Mutating a minibinder against zebrafish Noggin-2

The starting design was a 64-residue minibinder that laid two helices against Noggin-2 from Danio rerio. All structures and binding effects described here come from computation, not measurement.

Target sequence: QHHLRLRPLPSEGLPVPDLIENPDPEHDPREQDLSEKTLLKKLGSNFDANFMSIHLPAQLNASAPPELPRLPMPAELKKLDLTETPYGRRVKVGKKARRKFLQWLWMYTHCPVLYTWKDLGLRFWPRYIKEGNCFSERSCSFPEGMSCKPVKAVTKTFLRWYCQGFMRQKYCTWIQVQYPIISQCKCSC

Starting binder: MRRRIVRYENPDLPDVELDEPLSDERAREMAAIFGVSEAEARAQSERIAEQLARLFGRARVVEE

Predicted complex (target, then binder):
């Protein structure tokens, strides 16, 4: 099953729920269907607290600020000559301005994955999943023209409440589903 | 007007046009960092962009 895709594609959303996201008492799992011990056993070693949570994570609280990863600046940036212009004149660049510019340039040009927690709703277990997205609100190149694109994903398994059967004999159970979570972004076209 | 293009040694990578105009937002930020006008920041950025293409892309700058 995990080889259905040659390259995981990023998803703007997690495993596509039914388009009907409203509560449906006839089809929703009930309290007896939500035993934590039973579902943890059913999910087994696929449970990964780094990417999923049974309970509302603290980071879903609006007061928790996002963290930007601090990646080391490539040494090649230190080779830039910031004093040259196309008109043959040179501009004076102090050490503080050089440091600020190189930090500014690096923050623009690397492509971090931004992780946020998402509430999948009643028909998924664990209910909360960590979703990765490439930062794409601005160009990652200098000059502009490229954007951060996903290049790697990790596949995670969790449970989907799935009902089948015909009108008089509906049968619902938790099934395993897989979803790629973006793990690496790269500046590209 | 002539266009400057980064052409990579890896033929699977696309040509990237070196856009002469730095965006207004970036020009303002760069000008503030260096304490210069936006026009001076734009002029400075042309040489920086050429250097970046050579340092990171394993590429050359060509004019077309």
């Amino acid at each position: 099953q995990h080889h259905l895709r040659l390259r995981p594609l990023p998803s703007e959303g997690l495993p596509v729920p039914d388009l009907i996201e409203n509560p449906d008492p006839e089809h929703d799992p009930r309290e007896q269907d939500l035993s934590e011990k039973t579902l943890l056993k059913k999910l087994g070693s696929n449970f990964d607290a780094n990417f999923m949570s049974i309970h509302l994570p603290a980071q879903l609280n609006a007061s928790a600020p996002p963290e930007l990863p601090r990646l080391p600046m490539p040494a090649e940036l230190k080779k830039l000559d910031l004093t040259e212009t196309p008109y043959g004149r040179r501009v004076k660049v102090g050490k503080k301005a050089r440091r600020k510019f190189l930090q500014w340039l690096w923050m623009y040009t690397h492509c971090p994955v931004l992780y946020t927690w998402k509430d999948l709703g009643l028909r998924f277990w664990p209910r909360y999943i960590k979703e990765g997205n490439c930062f794409s609100e601005r160009s990652c190149s200098f000059p502009e023209g490229m954007s951060c694109k996903p290049v790697k994903a990790v596949t995670k398994t969790f449970l989907r409440w799935y009902c089948q059967g015909f009108m008089r004999q509906k049968y619902c159970t938790w099934i395993q589903v897989q979803y790629p979570i973006i793990s690496q972004c790269k500046c590209s076209c | 007007m002539r266009r400057r293009i980064v052409r990579y040694e890896n033929p699977d990578l696309p040509d990237v046009e070196l856009d002469e105009p730095l965006s207004d937002e970036r020009a303002r930020e760069m000008a503030a960092i260096f304490g210069v006008s936006e026009a001076e920041a734009r002029a400075q950025s042309e040489r920086i962009a050429e250097q970046l293409a050579r340092l990171f892309g394993r590429a050359r700058v060509v004019e077309e």

On the binder's first helix, Met30, Ile33 and Phe34 gathered around target Phe101, while Arg26 formed a salt bridge with target Glu144. On the second helix, Ile48 and Leu52 sat between the target's Phe142 and its leucines at positions 80, 82 and 105.

The first mutant changed binder Phe56, which rested on target Pro74, Glu76 and Leu77, to Val. It was predicted to bind about as tightly as the start and was not kept. Valine reached only Glu76, so the ring may have contributed little, or new contacts elsewhere made up for it.

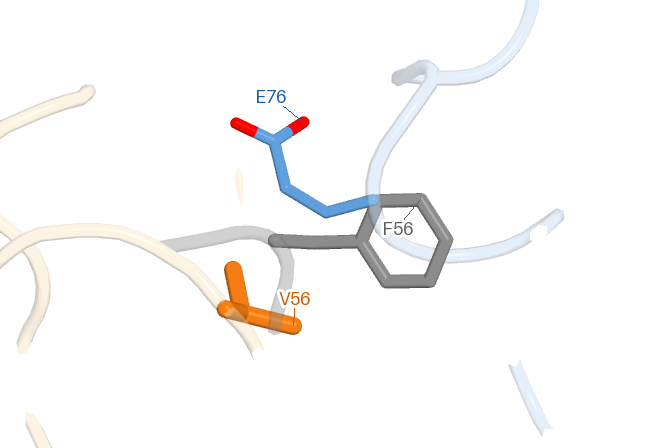
Phe56 to Val beside target Glu76, with the old binder laid onto the new pose, the old side chain gray, the new one orange and target residues blue. Throughout, dashed lines are the polar contacts of just the one model drawn; only those that persist from model to model count as bonds in the text.

The next mutant combined Phe56 to Val with Arg26 to Leu. Besides pairing with Glu144, the arginine had lain against target Trp104 and Tyr108 and hydrogen-bonded to the backbone of Ser139 and Ser141. In the model, the binder bound much as before, and the pair was set aside. In a shifted pose, Val56 had no steady partner, while Leu26 met target Trp104, Tyr108, Phe142 and Glu144. Nonpolar packing may have stood in for the polar bonds.

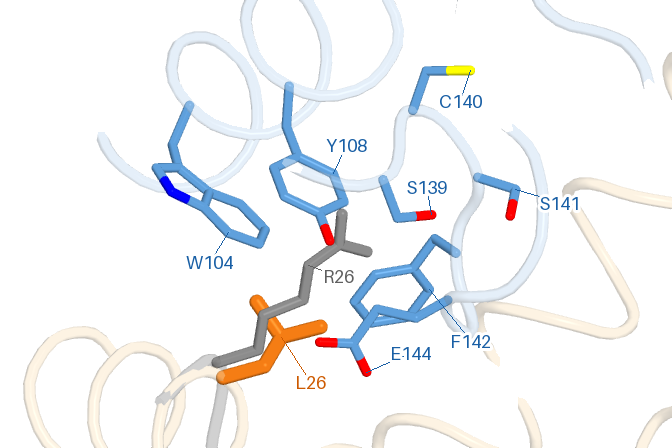
Arg26 to Leu among target Trp104, Tyr108, Phe142 and Glu144.

Arg26 to Gly removed that same side chain altogether. The complex showed impaired predicted binding, and the mutation was dropped. No reliable pose emerged, but glycine offers nothing to cover the target's aromatic rings and tends to destabilize helices, either of which could account for the loss.

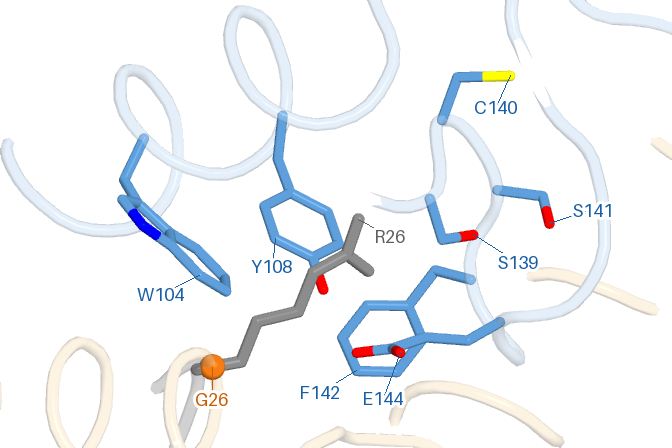
Arg26 to Gly near target Trp104, Tyr108, Phe142 and Glu144.

Arg26 to Thr came together with Ala43 to Leu, where the alanine had touched target Pro86. This mutant was expected to bind about as tightly as the start, which stayed in place. Thr26 met target Trp104 and hydrogen-bonded to Tyr108 and Glu144, while Leu43 spanned Pro86 and Tyr87. The salt bridge again seemed replaceable.

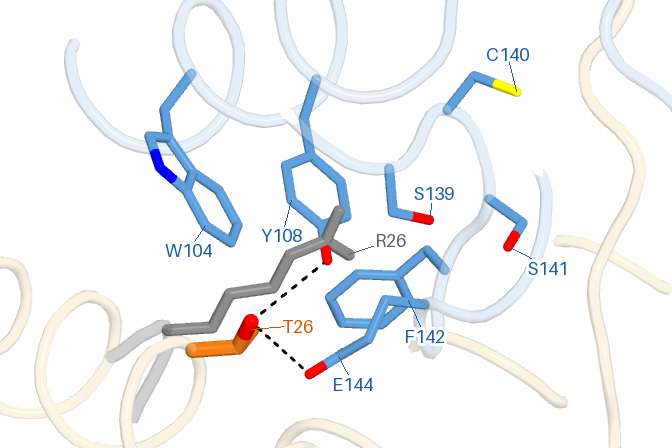
Arg26 to Thr with target Trp104, Tyr108 and Glu144.

Phe34 to Met was paired with Gln51 to Val. The ring had nestled among target Leu82, Val93, Ala97 and Phe101, and the glutamine had touched Leu80 and bonded to the backbone of Asp81. Modelled binding stayed much as before, and neither mutation was kept. Met34 retained Leu82 and Phe101, while Val51 only grazed Leu80. The binder shifted and found other contacts, which perhaps offset the losses.

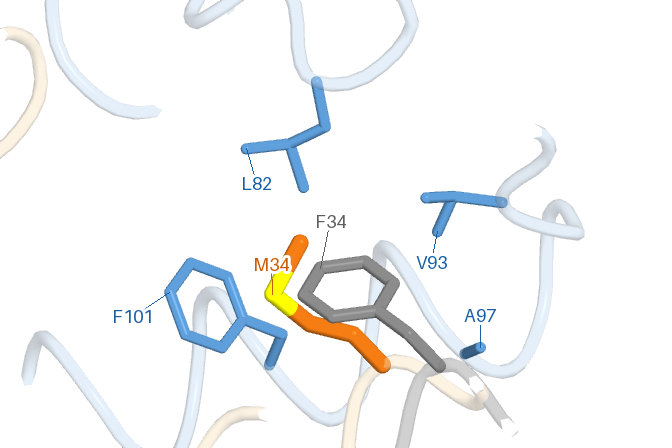
Phe34 to Met among target Leu82, Val93, Ala97 and Phe101.

Ile33 to Val shortened a binder side chain that lay against target Ala97, Lys100, Phe101 and Trp104. Computed binding was severely impaired, and the mutant was discarded. It could not be placed on the target with confidence. Since valine is just one carbon smaller, the result suggests that this hydrophobic site needs to be filled closely.

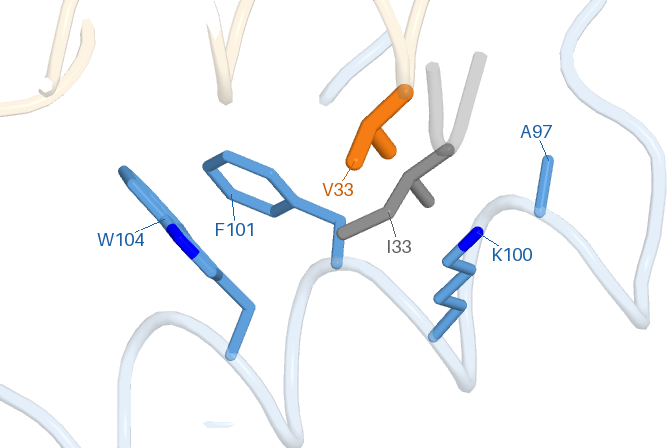
Ile33 to Val with target Ala97, Lys100, Phe101 and Trp104.

Ser23 to Lys replaced a binder loop residue that hydrogen-bonded to target Glu144. The mutant was predicted to bind about as tightly as the start and was left behind. As the pose shifted, Lys23 formed a salt bridge with Glu144 and binder Arg26 lost its own, apparently trading one charge pair for another.

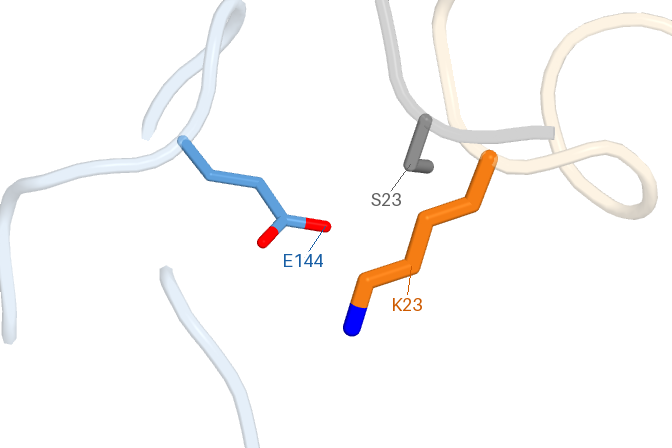
Ser23 to Lys beside target Glu144.

Glu17 to Val and Glu20 to Ala changed two binder loop residues that had no lasting contact with the target. The binder now bound more readily in the model, and this became the best design so far. Val17 rested on target Met146, and Ala20 brushed Pro143 and Glu144. Shedding negative charge may have eased the loop's approach to a largely nonpolar patch bearing a glutamate, though neither mutation was tested alone.

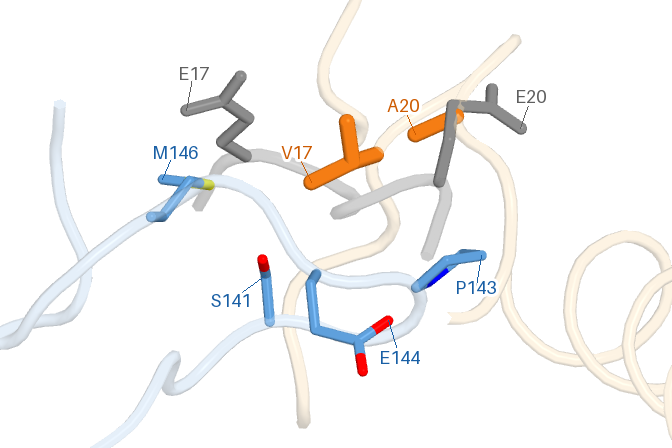
Glu17 to Val and Glu20 to Ala near target Ser141, Pro143, Glu144 and Met146, with the old binder laid onto the new pose.

In that design, binder Asp15 touched target Met146, and it was next changed to Tyr. The complex showed improved predicted binding, so the mutation was carried forward. Tyr15 reached a different patch, made of target Pro74, Leu77, Trp106 and Thr109, while binder Val6 settled against Met146, Ser188 and Cys189. An aromatic ring probably suits that mostly hydrophobic patch, where a carboxylate would be costly to bury.

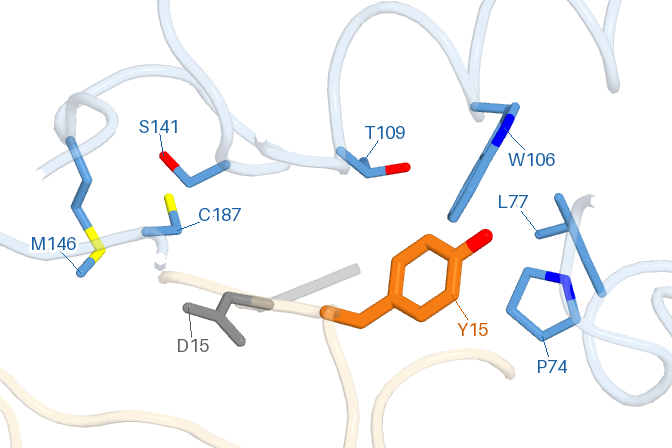
Asp15 to Tyr with target Pro74, Leu77, Trp106, Thr109 and Met146.

Ala41 to Lys altered a position on the binder's second helix with no steady target partner. The mutant was expected to bind less tightly than the best design so far and was dropped. Lys41 found no partner either, while binder Val6 lost its hold on the target. The contacts do not explain how the mutation caused this.

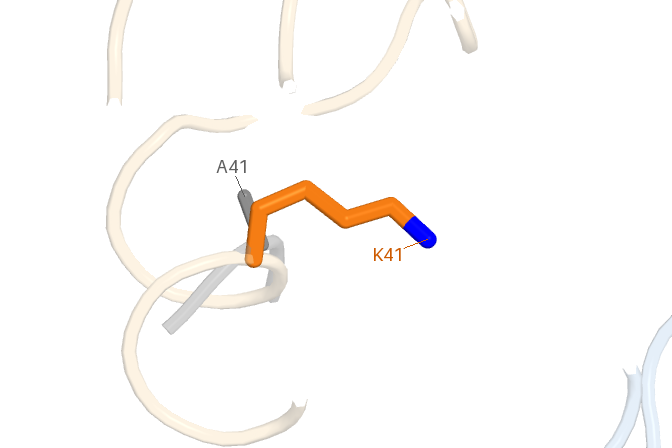
Ala41 to Lys, with no target residue close enough to draw.

Leu55 to Trp enlarged a binder residue that only skimmed target Glu76, Lys79 and Leu80. The binder was computed to bind as before, so leucine stayed. Trp55 leaned on Glu76 alone, suggesting that the larger ring found no pocket to fill.

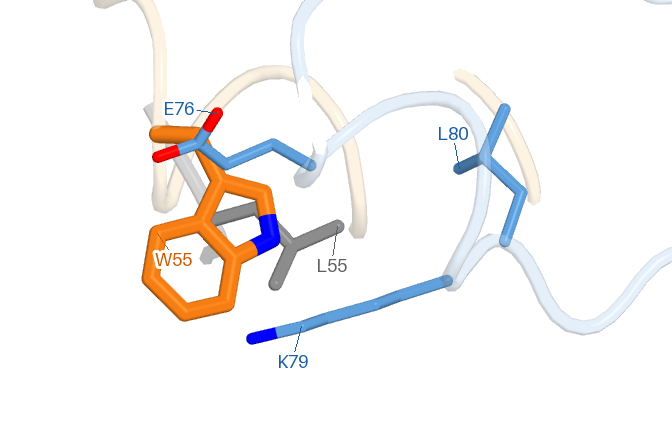
Leu55 to Trp near target Glu76, Lys79 and Leu80.

Ile33 to Met revisited the site around target Phe101, together with Arg47 to Tyr, where the arginine had run along Glu84, Thr85 and Pro86. The modelled complex showed impaired binding, and both were rejected. Tyr47 had the same neighbors as the arginine, whereas Met33 no longer reached Ala97. A poorer fit at position 33 would agree with the valine result, but the tyrosine may share the blame.

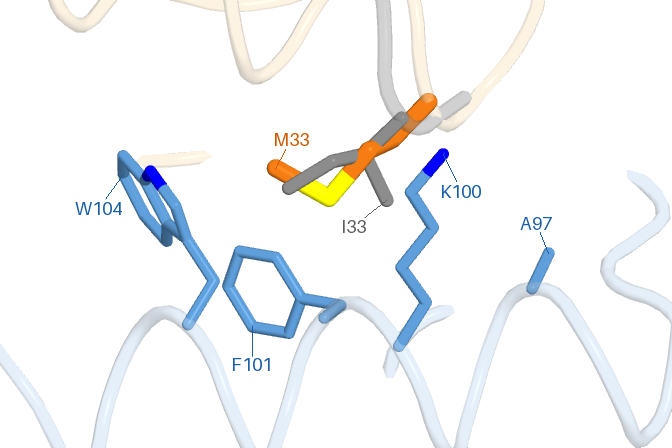
Ile33 to Met among target Ala97, Lys100, Phe101 and Trp104.

Glu29 to Phe came with Ala49 to Trp. The glutamate had hydrogen-bonded to target Trp104, and the alanine had touched Phe142. This mutant was predicted to bind less tightly and was not kept. Phe29 met Trp104 without the hydrogen bond, Trp49 lay on Pro143, and the binder's loop lost its backbone bonds to Phe142. The tryptophan may have crowded that loop, although the two mutations were not separated.

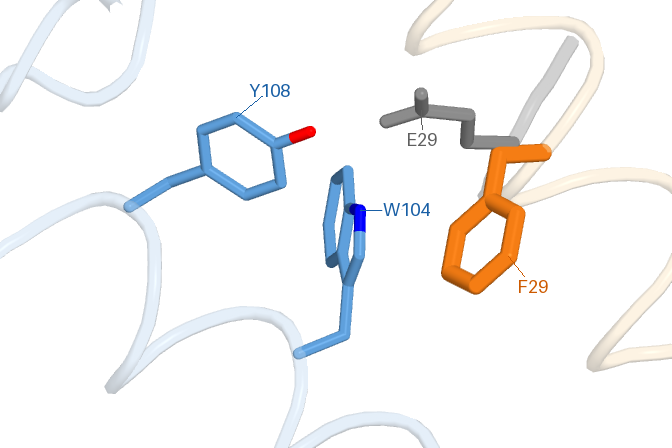
Glu29 to Phe beside target Trp104 and Tyr108.

Ala20 to Ile changed a binder residue that lightly touched target Pro143. The binder now bound less readily in the model, so alanine remained. Ile20 made no stable contact, and the binder moved, releasing Val6 from the target. This loop position may favor a small side chain over a bulky hydrophobic one.

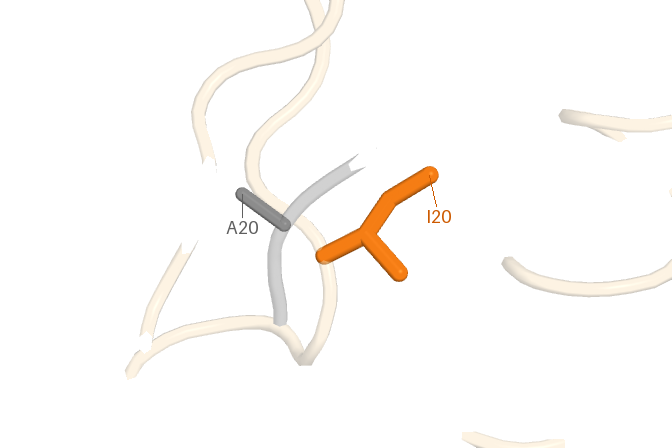
Ala20 to Ile, with the old binder laid onto the new pose and no target residue close enough to draw.

Gln44 to Arg replaced a binder residue that hydrogen-bonded to the backbone of target Leu82. The complex showed slightly improved predicted binding, making this the best design so far. Arg44 lay against target Val91 instead, while binder Glu40 and Gln51 gained hydrogen bonds to target Tyr87 and Glu84, respectively. The small gain may reflect better seating of the helix along this target loop.

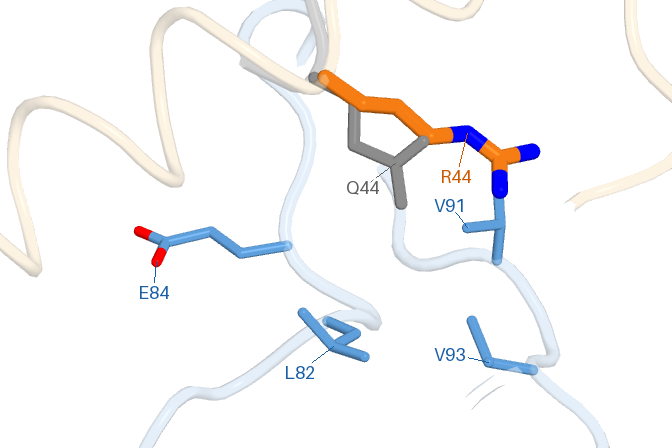
Gln44 to Arg with target Leu82, Glu84, Val91 and Val93.

With Arg44 in place, binder Arg26, still lying against target Trp104, Tyr108 and Glu144, was changed to Phe. The mutant was expected to bind about as tightly as the best design so far and was not adopted. Phe26 kept those neighbors and added Phe142. As with leucine and threonine, covering the surface seemed to matter more than carrying a charge.

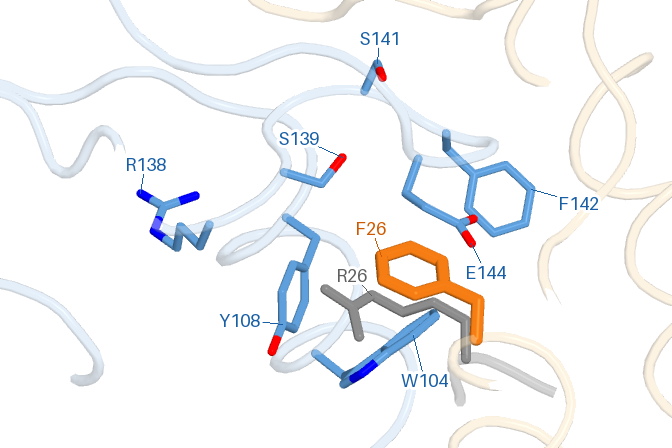
Arg26 to Phe among target Trp104, Tyr108, Phe142 and Glu144.

Val17 to Ile lengthened a binder residue that by then only grazed target Phe142. Computed binding remained much as before, and valine stayed. Ile17 made the same glancing contact, so its extra carbon probably buried little additional surface.

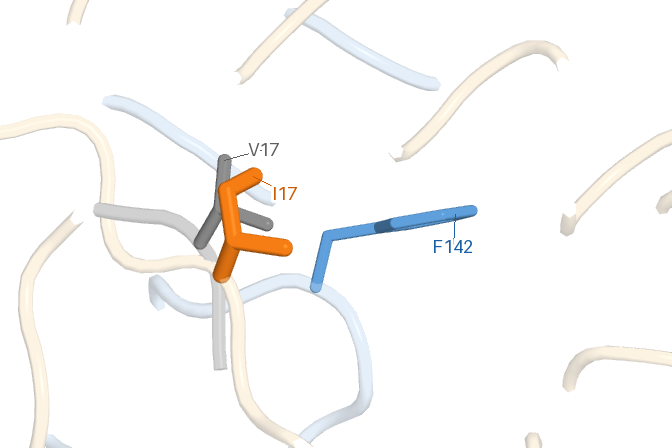
Val17 to Ile beside target Phe142.

The best design overall carried Asp15 to Tyr, Glu17 to Val, Glu20 to Ala and Gln44 to Arg. It was predicted to bind far better than the start, with moderate confidence in the modelled interface.

Final binder: MRRRIVRYENPDLPYVVLDAPLSDERAREMAAIFGVSEAEARARSERIAEQLARLFGRARVVEE

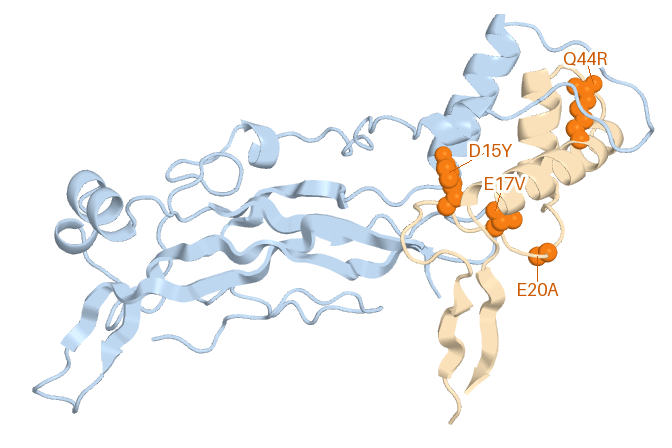
The final complex, with the target pale blue, the binder pale orange and side chains that differ from the start as orange spheres.

For this target, the predictions favored a hydrophobic helical face, with binder Met30, Ile33, Phe34, Ile48 and Leu52 covering the surface around target Phe101 and Phe142. Position 33 did best as isoleucine. Position 26 accepted varied side chains that could lie on target Trp104, while positions 55 and 56 tolerated the size changes tried. In the binder's loop, the favored pattern was tyrosine at 15, reaching toward target Leu77 and Trp106, with valine or isoleucine at 17 and alanine at 20 in place of acidic residues. Arginine at 44 added a little. The predictions argued against glycine at 26, valine at 33, isoleucine at 20 and lysine at 41, and against pairing Met33 with Tyr47 or Phe29 with Trp49 in the binder.